Substitutions in a minibinder against Hyalella azteca alkaline phosphatase

Target, alkaline phosphatase from Hyalella azteca (possibly a single domain): MPQDAGRSTGIVTTTRVTHASPAGNYAHTAERHWESDNDVEDYNADPDACDDIAEQLVLGNTGSKIKVIMGGGRKKFLPKDAIDPEGETSGRRKDDKNLIDTWINQKNLLGTNSYVWNRDQLFTVDTANTDYLLDVDNGGLETS

Starting binder: QDDDDDEDLEEVIDLFMQKAAPLLDEEIKEDMADKFKVAFEILAKPVPDAAKKNLELEFDPDGSGRDSTLRFTIDR

A model of the two together, with the target as the first chain:
Amino acid sequence: MPQDAGRSTGIVTTTRVTHASPAGNYAHTAERHWESDNDVEDYNADPDACDDIAEQLVLGNTGSKIKVIMGGGRKKFLPKDAIDPEGETSGRRKDDKNLIDTWINQKNLLGTNSYVWNRDQLFTVDTANTDYLLDVDNGGLETS
Amino acid sequence: QDDDDDEDLEEVIDLFMQKAAPLLDEEIKEDMADKFKVAFEILAKPVPDAAKKNLELEFDPDGSGRDSTLRFTIDR
């Protein structure tokens, strides 16, 4: 059983999970557009010097403690050559990290986890026996 | 006694719906409420009744009726 029973946090957003709105709960960033390493470069910053928001969600001190994360923006977590189960375009990451796999591996060490990306999967999750949930699909189409 | 857990979940969902009702399109509210139910069931273990009493719910809409973030914190 996880030992952070003193405080448990979940985030549900209609946006990309890396959008500035949900990201305010876990990320420290100088630029709201830095949602992936690719975006850091597109906004004229060094991705090796600046942690992107998706990386902070999975690997950051605050983000890694969140038990339930639901929203869109899967591309920010996937490398360019990852196969997307929804048949969409490839991921955005240039560093070849698969942050979904990283999350799963990380949570395997802590308890029972589930990664889902559609409603049918979500509503079949065995909540009584699940400690960590990541629900990130291709939704949350970028608007401005 | 165990049935009390279902009533506690219903009350938590009703609180979310009350806060969201004027701010989101109906289909978005229903989707978020369904997702919140799953999230609460995971976060509230092993004592849902205590979790309900210590639930902090932050709802941060952007005014569009579609974009919103709901944060849940249970501090035991």
């Amino acid at each position: 059983m996880p030992q952070d029973a003193g405080r448990s946090t979940g985030i549900v957003t209609t946006t990309r999970v890396t959008h500035a709105s949900p990201a305010g709960n876990y990320a420290h960033t100088a630029e709201r557009h830095w949602e992936s390493d690719n975006d850091v470069e597109d906004y004229n910053a060094d991705p090796d010097a600046c942690d992107d928001i998706a990386e902070q969600l999975v690997l950051g001190n605050t983000g890694s403690k969140i038990k339930v994360i639901m929203g869109g923006g899967r591309k920010k977590f996937l490398p360019k050559d990852a196969i997307d189960p929804e048949g969409e375009t490839s991921g955005r990451r240039k560093d070849d990290k698969n942050l979904i796999d990283t999350w799963i591996n990380q949570k395997n060490l802590l308890g029972t986890n589930s990664y889902v990306w559609n409603r049918d999967q979500l509503f079949t999750v065995d909540t009584a026996n699940t400690d960590y949930l990541l629900d990130v699909d291709n939704g949350g189409l970028e608007t401005s | 006694q165990d049935d009390d857990d279902d009533e506690d979940l219903e009350e938590v969902i009703d609180l979310f719906m009350q806060k969201a009702a004027p701010l989101l399109d109906e289909e978005i509210k229903e989707d978020m409420a369904d997702k919140f139910k799953v999230a609460f069931e995971i976060l509230a273990k092993p004592v849902p009744d205590a979790a309900k009493k210590n639930l902090e719910l932050e709802f941060d809409p952007d005014g569009s009726g579609r974009d919103s973030t709901l944060r849940f914190t249970i501090d035991r």

Every structure and binding outcome here was computed, and nothing was measured.

1. With I42F, the binder likely ranked far below its parent, the starting design. In the binder's second helix, Ile42 had nestled among target Val68, Thr127, Thr130, Asp131 and Leu133. Phenylalanine kept these neighbors and reached target Lys67 and Tyr132, but binder Asp31 lost its salt bridge to target Arg119. The ring was probably too bulky to let the helix sit as before.

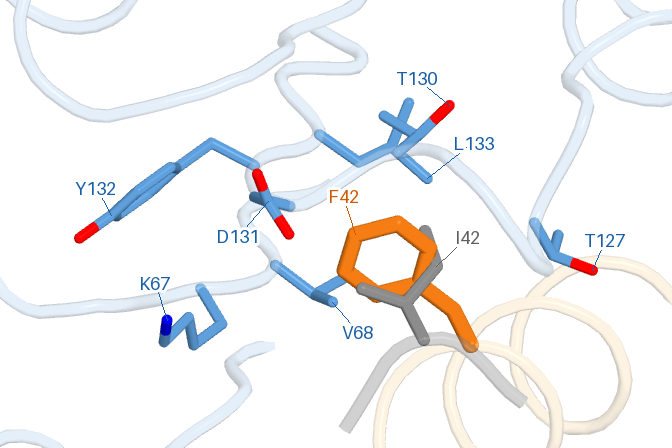
I42F beside target Val68, Thr127 and Leu133, with the old side chain in gray, the new one in orange and target residues in blue. In every panel, a dashed line is a polar contact in that particular model; the text follows the consensus of the predictions, so the two can differ.

2. Predicted binding strength for the E41K variant seemed level with the parent's. Lysine gave up the hydrogen bond from binder Glu41 to target Thr127 but still lay against that residue, while binder Lys45 gained a bond to the backbone of target Ala128. This helix position apparently tolerated a charge reversal. The parent was retained.

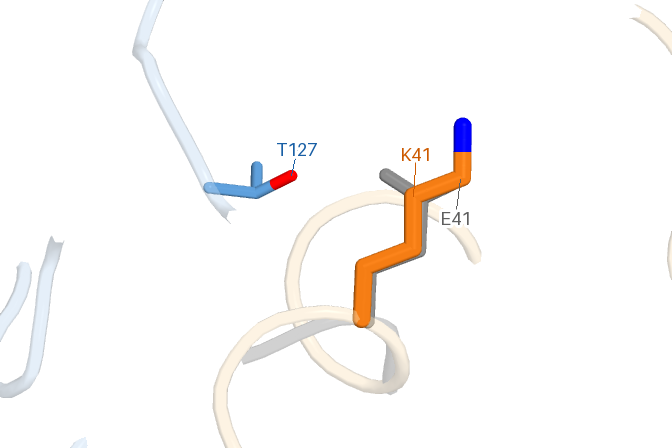
E41K with target Thr127.

3. Once D49S and R71L were introduced, binding was expected to increase relative to the parent. Binder position 49, in the third helix, had no lasting target contact with either residue. On the binder's second strand, Arg71 had touched target Asn25, and leucine added target Ile11. That hydrophobic contact was a plausible source of the gain, although neither substitution was tried alone. This variant became the parent.

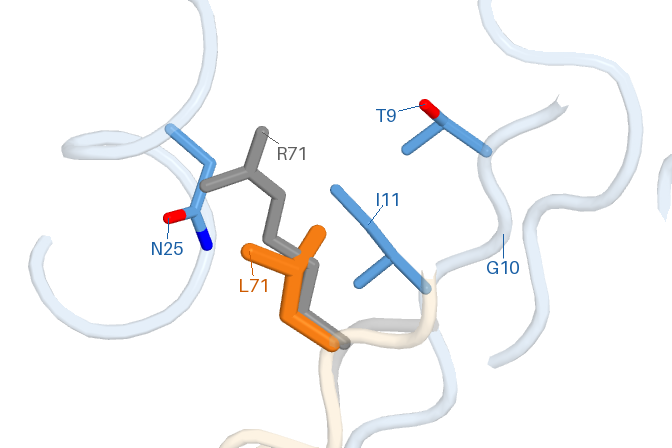
R71L with target Ile11 and Asn25.

4. Our model estimated that A39R greatly diminished binding. Ala39, in the binder's second helix, had rested against target Val68. The arginine variant could not be placed reliably, so its contacts were unknown. A long, charged side chain probably had no room where a methyl group had faced a nonpolar surface.

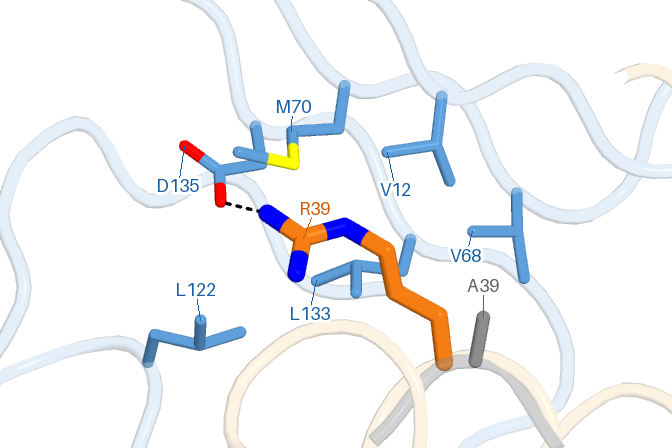
A39R with target Val12, Val68, Met70 and Leu133.

5. With L70I, the binder likely ranked above the parent. Both residues made the same backbone hydrogen bond from the binder's second strand to target Val12. The differences lay nearby: binder Asp60 and Asp67 gained hydrogen bonds to target Ser21 and Thr14, respectively, and binder Thr69 settled against target Ser21. The strand and its adjoining loop may have seated better, and L70I was carried forward.

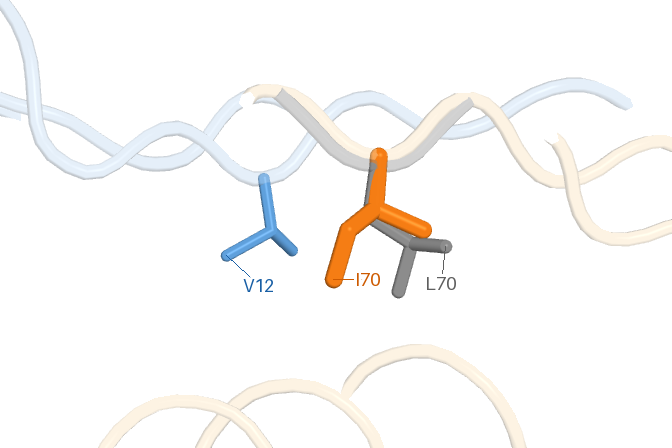
L70I with target Val12.

6. Predicted binding for the variant with M32V and K35R seemed far weaker than for the parent. In the binder's second helix, Met32 had covered target Val12, Thr13 and Thr14, whereas valine only grazed Thr14. Binder Lys35 had lain across target Val12 and Met70; arginine kept Met70 and formed a salt bridge with target Asp135. Uncovering the target's Val12 may have outweighed the new charge pair, but the two substitutions could not be judged separately.

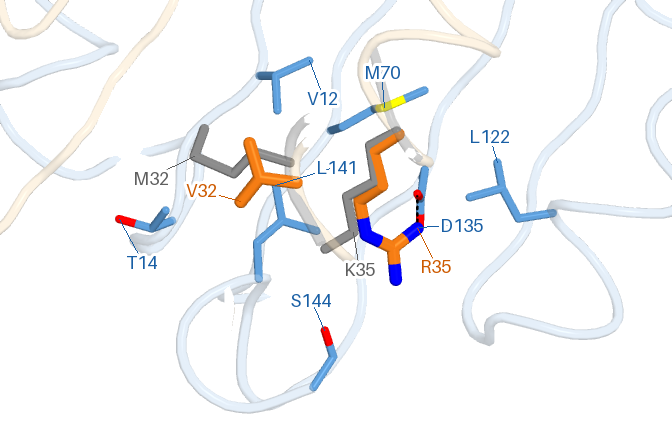
M32V and K35R with target Val12, Thr14, Met70 and Asp135.

7. Once S68A was made, binding was expected to decrease. Alanine preserved this strand position's backbone hydrogen bonds to target Thr13 and Thr14. However, the contacts gained with L70I disappeared, and binder Arg76 came near the like-charged target Lys67. The serine may have helped shape the start of the binder's strand, supporting its neighbors' contacts indirectly.

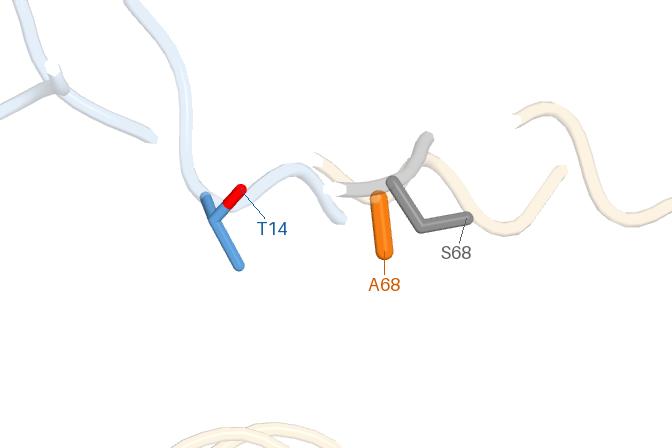
S68A with target Thr14.

8. Our model estimated that V38A sharply diminished binding. From the binder's second helix, Val38 had pressed into a hydrophobic patch of target Met70, Leu122 and Phe123. Alanine only brushed target Leu122 and Thr127. Removing two methyl groups probably left the patch underfilled.

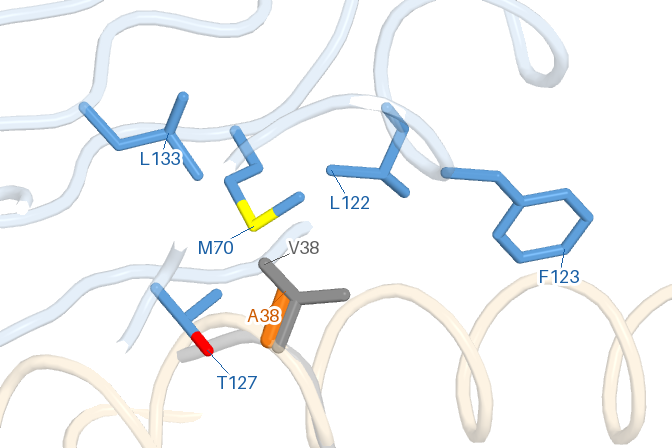
V38A with target Met70, Leu122, Phe123 and Thr127.

9. With R66N and D75Q, the binder likely ranked below the parent. Binder loop residue 66 went from glancing contact with target Thr14 to a backbone-mediated hydrogen bond, while binder Asp67 lost its own bond to that threonine. On the binder's strand, Gln75 still touched target Arg7 but could not reproduce the salt bridge of Asp75. Losing that charge pair may have mattered, though either substitution could have contributed.

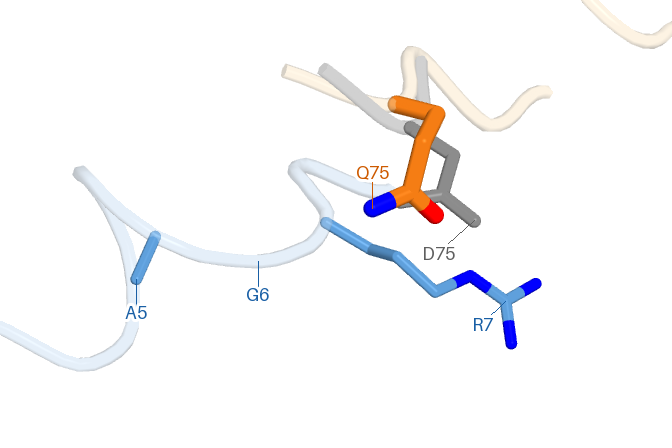
D75Q with target Gly6 and Arg7.

10. Predicted binding strength for the I28T variant seemed far lower than the parent's. Isoleucine and threonine alike made only marginal contact with target Thr14, so the direct contacts did not explain the drop. Farther along the same helix, binder Val38 lost touch with target Met70 and Phe123. The larger, nonpolar Ile28 may have helped hold that helix in position.

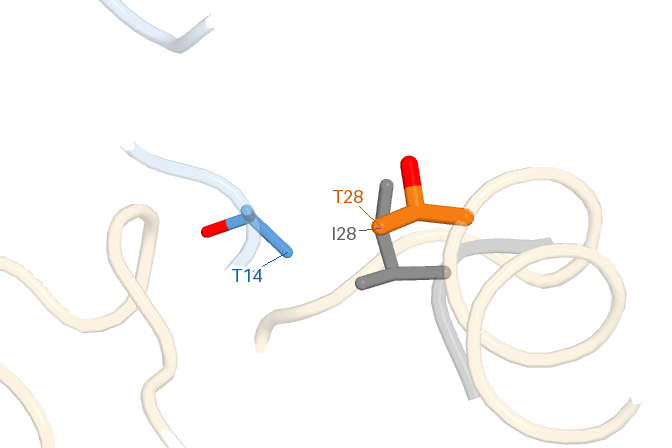
I28T with target Thr14.

11. Once L43Y was introduced, binding was expected to decrease. Leu43, late in the binder's second helix, had contacted target Thr9, Lys67 and Val68. Tyrosine added target Ser8 and Gly10 and made hydrogen bonds to the surrounding target backbone, while binder Leu71 lost contact with target Ile11. Despite these added bonds, the site seemed to suit a purely aliphatic side chain better, perhaps because burying a polar group costs it its hydration.

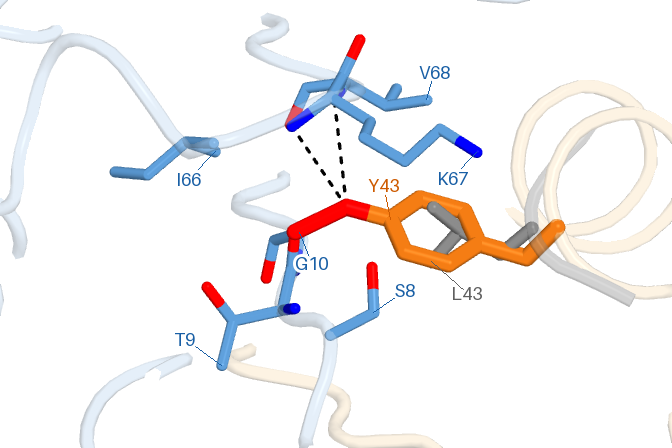
L43Y with target Ser8, Thr9, Gly10, Lys67 and Val68.

12. Our model estimated that R76L left binding essentially unchanged. The binder's last residue lost a hydrogen bond to target Ser8 but kept its backbone bond to target Gly6. Binder Lys45 also traded a bond to target Thr127 for a salt bridge with target Asp131. The backbone apparently mattered more than the side chain at this terminus, and the parent was kept.

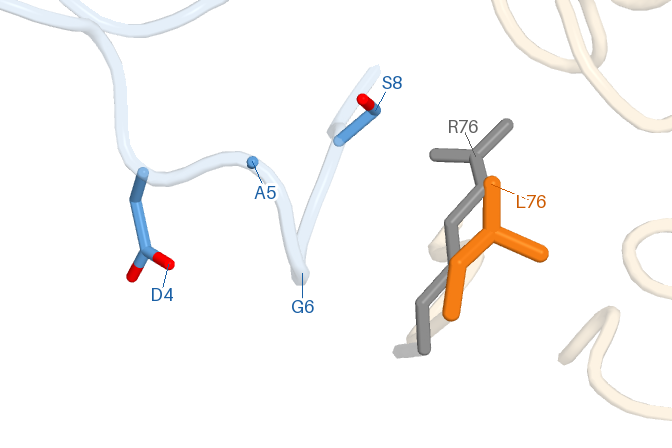
R76L with target Gly6 and Ser8.

13. With F72I, the binder likely ranked above the parent. Isoleucine retained this strand position's backbone hydrogen bond and packing with target Gly10, but gave up the ring's contact with target Val12. Binder Leu71 also lost target Ile11. These losses did not explain the improvement; a smaller, β-branched residue may simply have suited the paired strand. This variant became the parent.

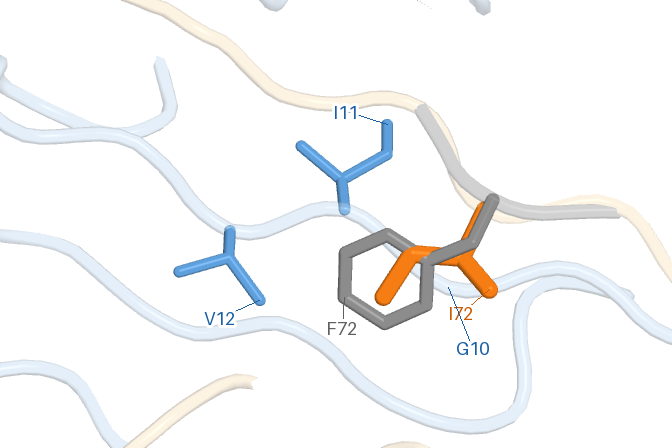
F72I with target Gly10, Ile11 and Val12.

14. Predicted binding for the variant with S68D and I72V seemed weaker than for the parent. Binder Val72 made the same contacts with target Gly10 as isoleucine had. Binder Asp68 kept its backbone bonds and added a hydrogen bond to target Ser21, but the contacts gained with L70I vanished, just as with S68A. That repetition cast suspicion on replacing the serine, without ruling out a cost from I72V.

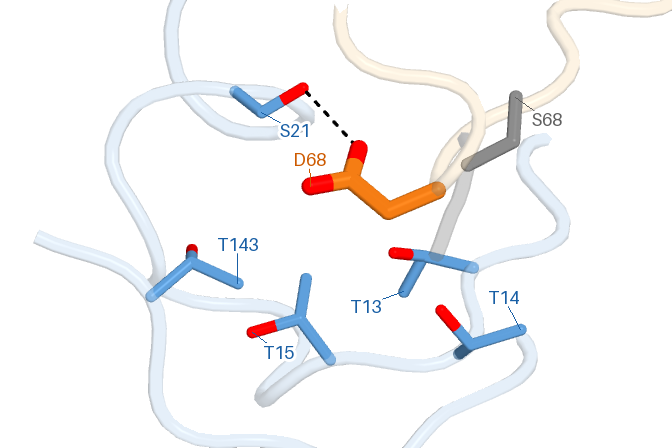
S68D with target Thr13, Thr14 and Ser21.

15. Once E41L and K45R were combined, binding was expected to decrease. Binder Leu41 still touched target Thr127 but could not hydrogen-bond to it. In the loop after the helix, binder Lys45 had bonded to the backbone of target Thr127 and Thr130; arginine bonded to Ala128 and Thr130 instead and added a salt bridge with target Asp131. Since E41K had been tolerated, losing the glutamate alone seemed an unlikely cause. Losing both bonds to target Thr127 may have mattered more.

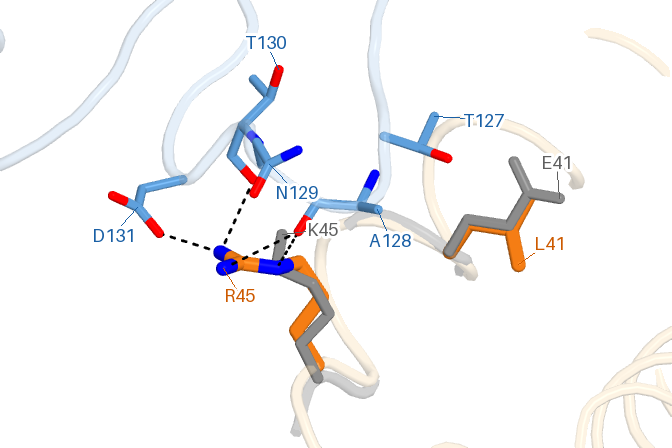
E41L and K45R with target Thr127, Ala128, Thr130 and Asp131.

16. Our model estimated that L43K with D75S greatly diminished binding. Binder Lys43 formed hydrogen bonds to target Ser8 and Thr9 but lost leucine's contact with target Lys67, and binder Ile42 parted from target Asp131. Binder Ser75 only skimmed target Gly6 and Arg7, where aspartate had lain against the arginine. As with L43Y, a polar group at binder position 43 may have been costly, although D75S could have shared the blame.

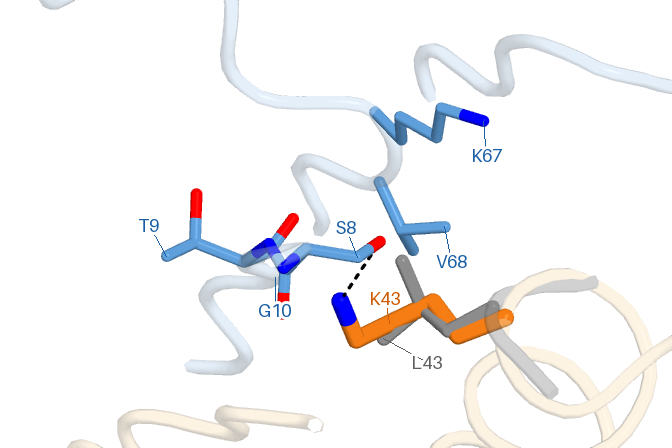
L43K with target Ser8, Thr9, Lys67 and Val68.

17. With P46K, the binder likely ranked below the parent. Neither residue at this binder loop position made a persistent target contact. However, binder Lys45 lost its bond to the backbone of target Thr127, and binder Lys35 approached the like-charged target Arg119. Proline's rigidity may have helped organize the end of the helix.

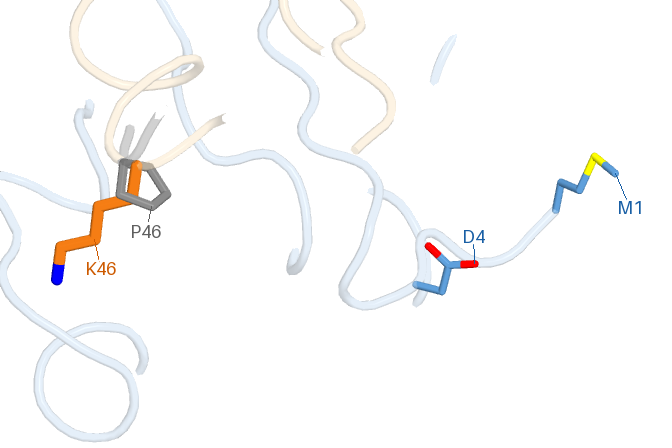
P46K with target Met1 and Asp4.

18. Predicted binding strength for the I70M variant seemed level with the parent's. Methionine kept the strand's backbone bond to target Val12 and added side-chain contact with it, while binder Met32 lost target Thr13. These changes may have offset each other, and β-branching was apparently not essential here. Ile70 stayed in the binder.

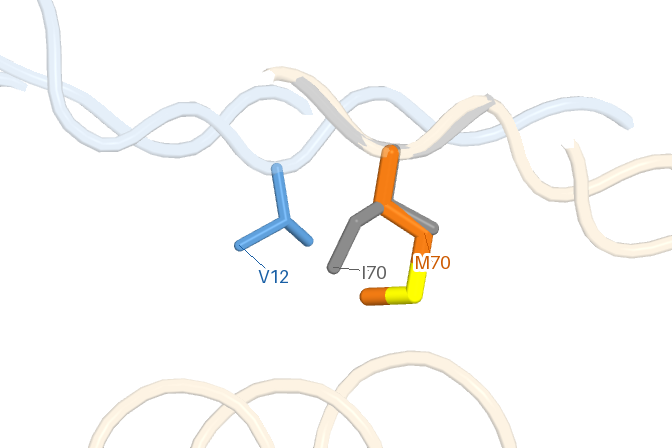
I70M with target Val12.

19. Once I42Q and K45R were combined, binding was expected to fall far below the parent's. Binder Gln42 hydrogen-bonded to the backbone of target Lys67 and Asp131 but lost isoleucine's contact with target Leu133. Binder Arg45 again formed a salt bridge with target Asp131, and the bonds from binder positions 41 and 45 to target Thr127 were lost. Together with I42F, this suggested that the pocket preferred a compact hydrophobic residue, though I42Q was never tried alone.

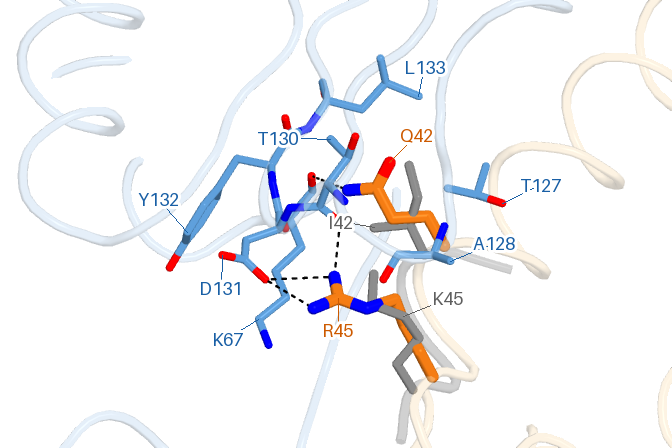
I42Q and K45R with target Lys67, Thr127, Asp131 and Leu133.

The best design overall came from variant 13 and carried D49S, L70I, R71L and F72I. It was predicted to bind far better than the starting design, with a confidently modelled interface.

Final binder: QDDDDDEDLEEVIDLFMQKAAPLLDEEIKEDMADKFKVAFEILAKPVPSAAKKNLELEFDPDGSGRDSTILITIDR

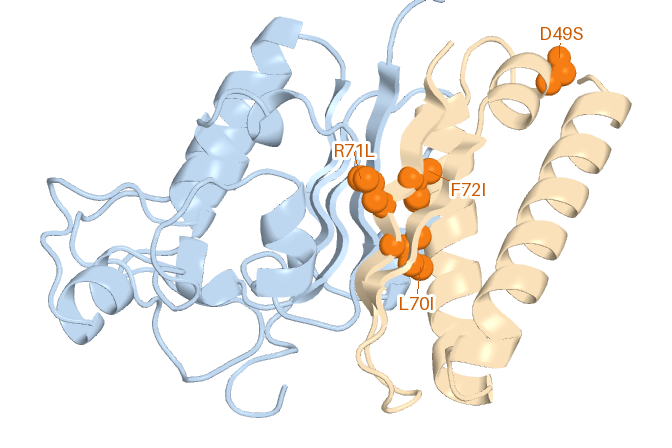
The final complex, with the target in pale blue, the binder in pale orange and side chains that differ from the start as orange spheres.

For this target, the predictions favored a strand and a helix working together. Binder residues 68 to 76 paired through their backbone with the target's stretch from Gly6 to Thr14. Along that strand, the preferred residues were serine at 68, isoleucine or methionine at 70, and isoleucine over phenylalanine at 72. Leu71 and Asp75 were worth keeping, although they were only changed alongside other positions.

On the binder's helix, the predictions favored closely fitted nonpolar side chains: Val38 against target Met70, Leu122 and Phe123, a small Ala39 against target Val68, and aliphatic Ile42 and Leu43 around that same valine. Binder Met32 and Lys35 covered target Val12, while binder Asp31 and Asp34 paired with target Arg119 and binder Lys45 bonded to the target's backbone at Thr127 and Thr130. Binder Ile28 and Pro46 seemed important despite little direct contact, whereas positions 41 and 76 each tolerated a very different residue.

The predictions argued against shrinking binder Val38, crowding positions 39 and 42, or putting polar groups at 42 and 43. New hydrogen bonds and salt bridges repeatedly failed to raise predicted binding when they came at the expense of existing packing.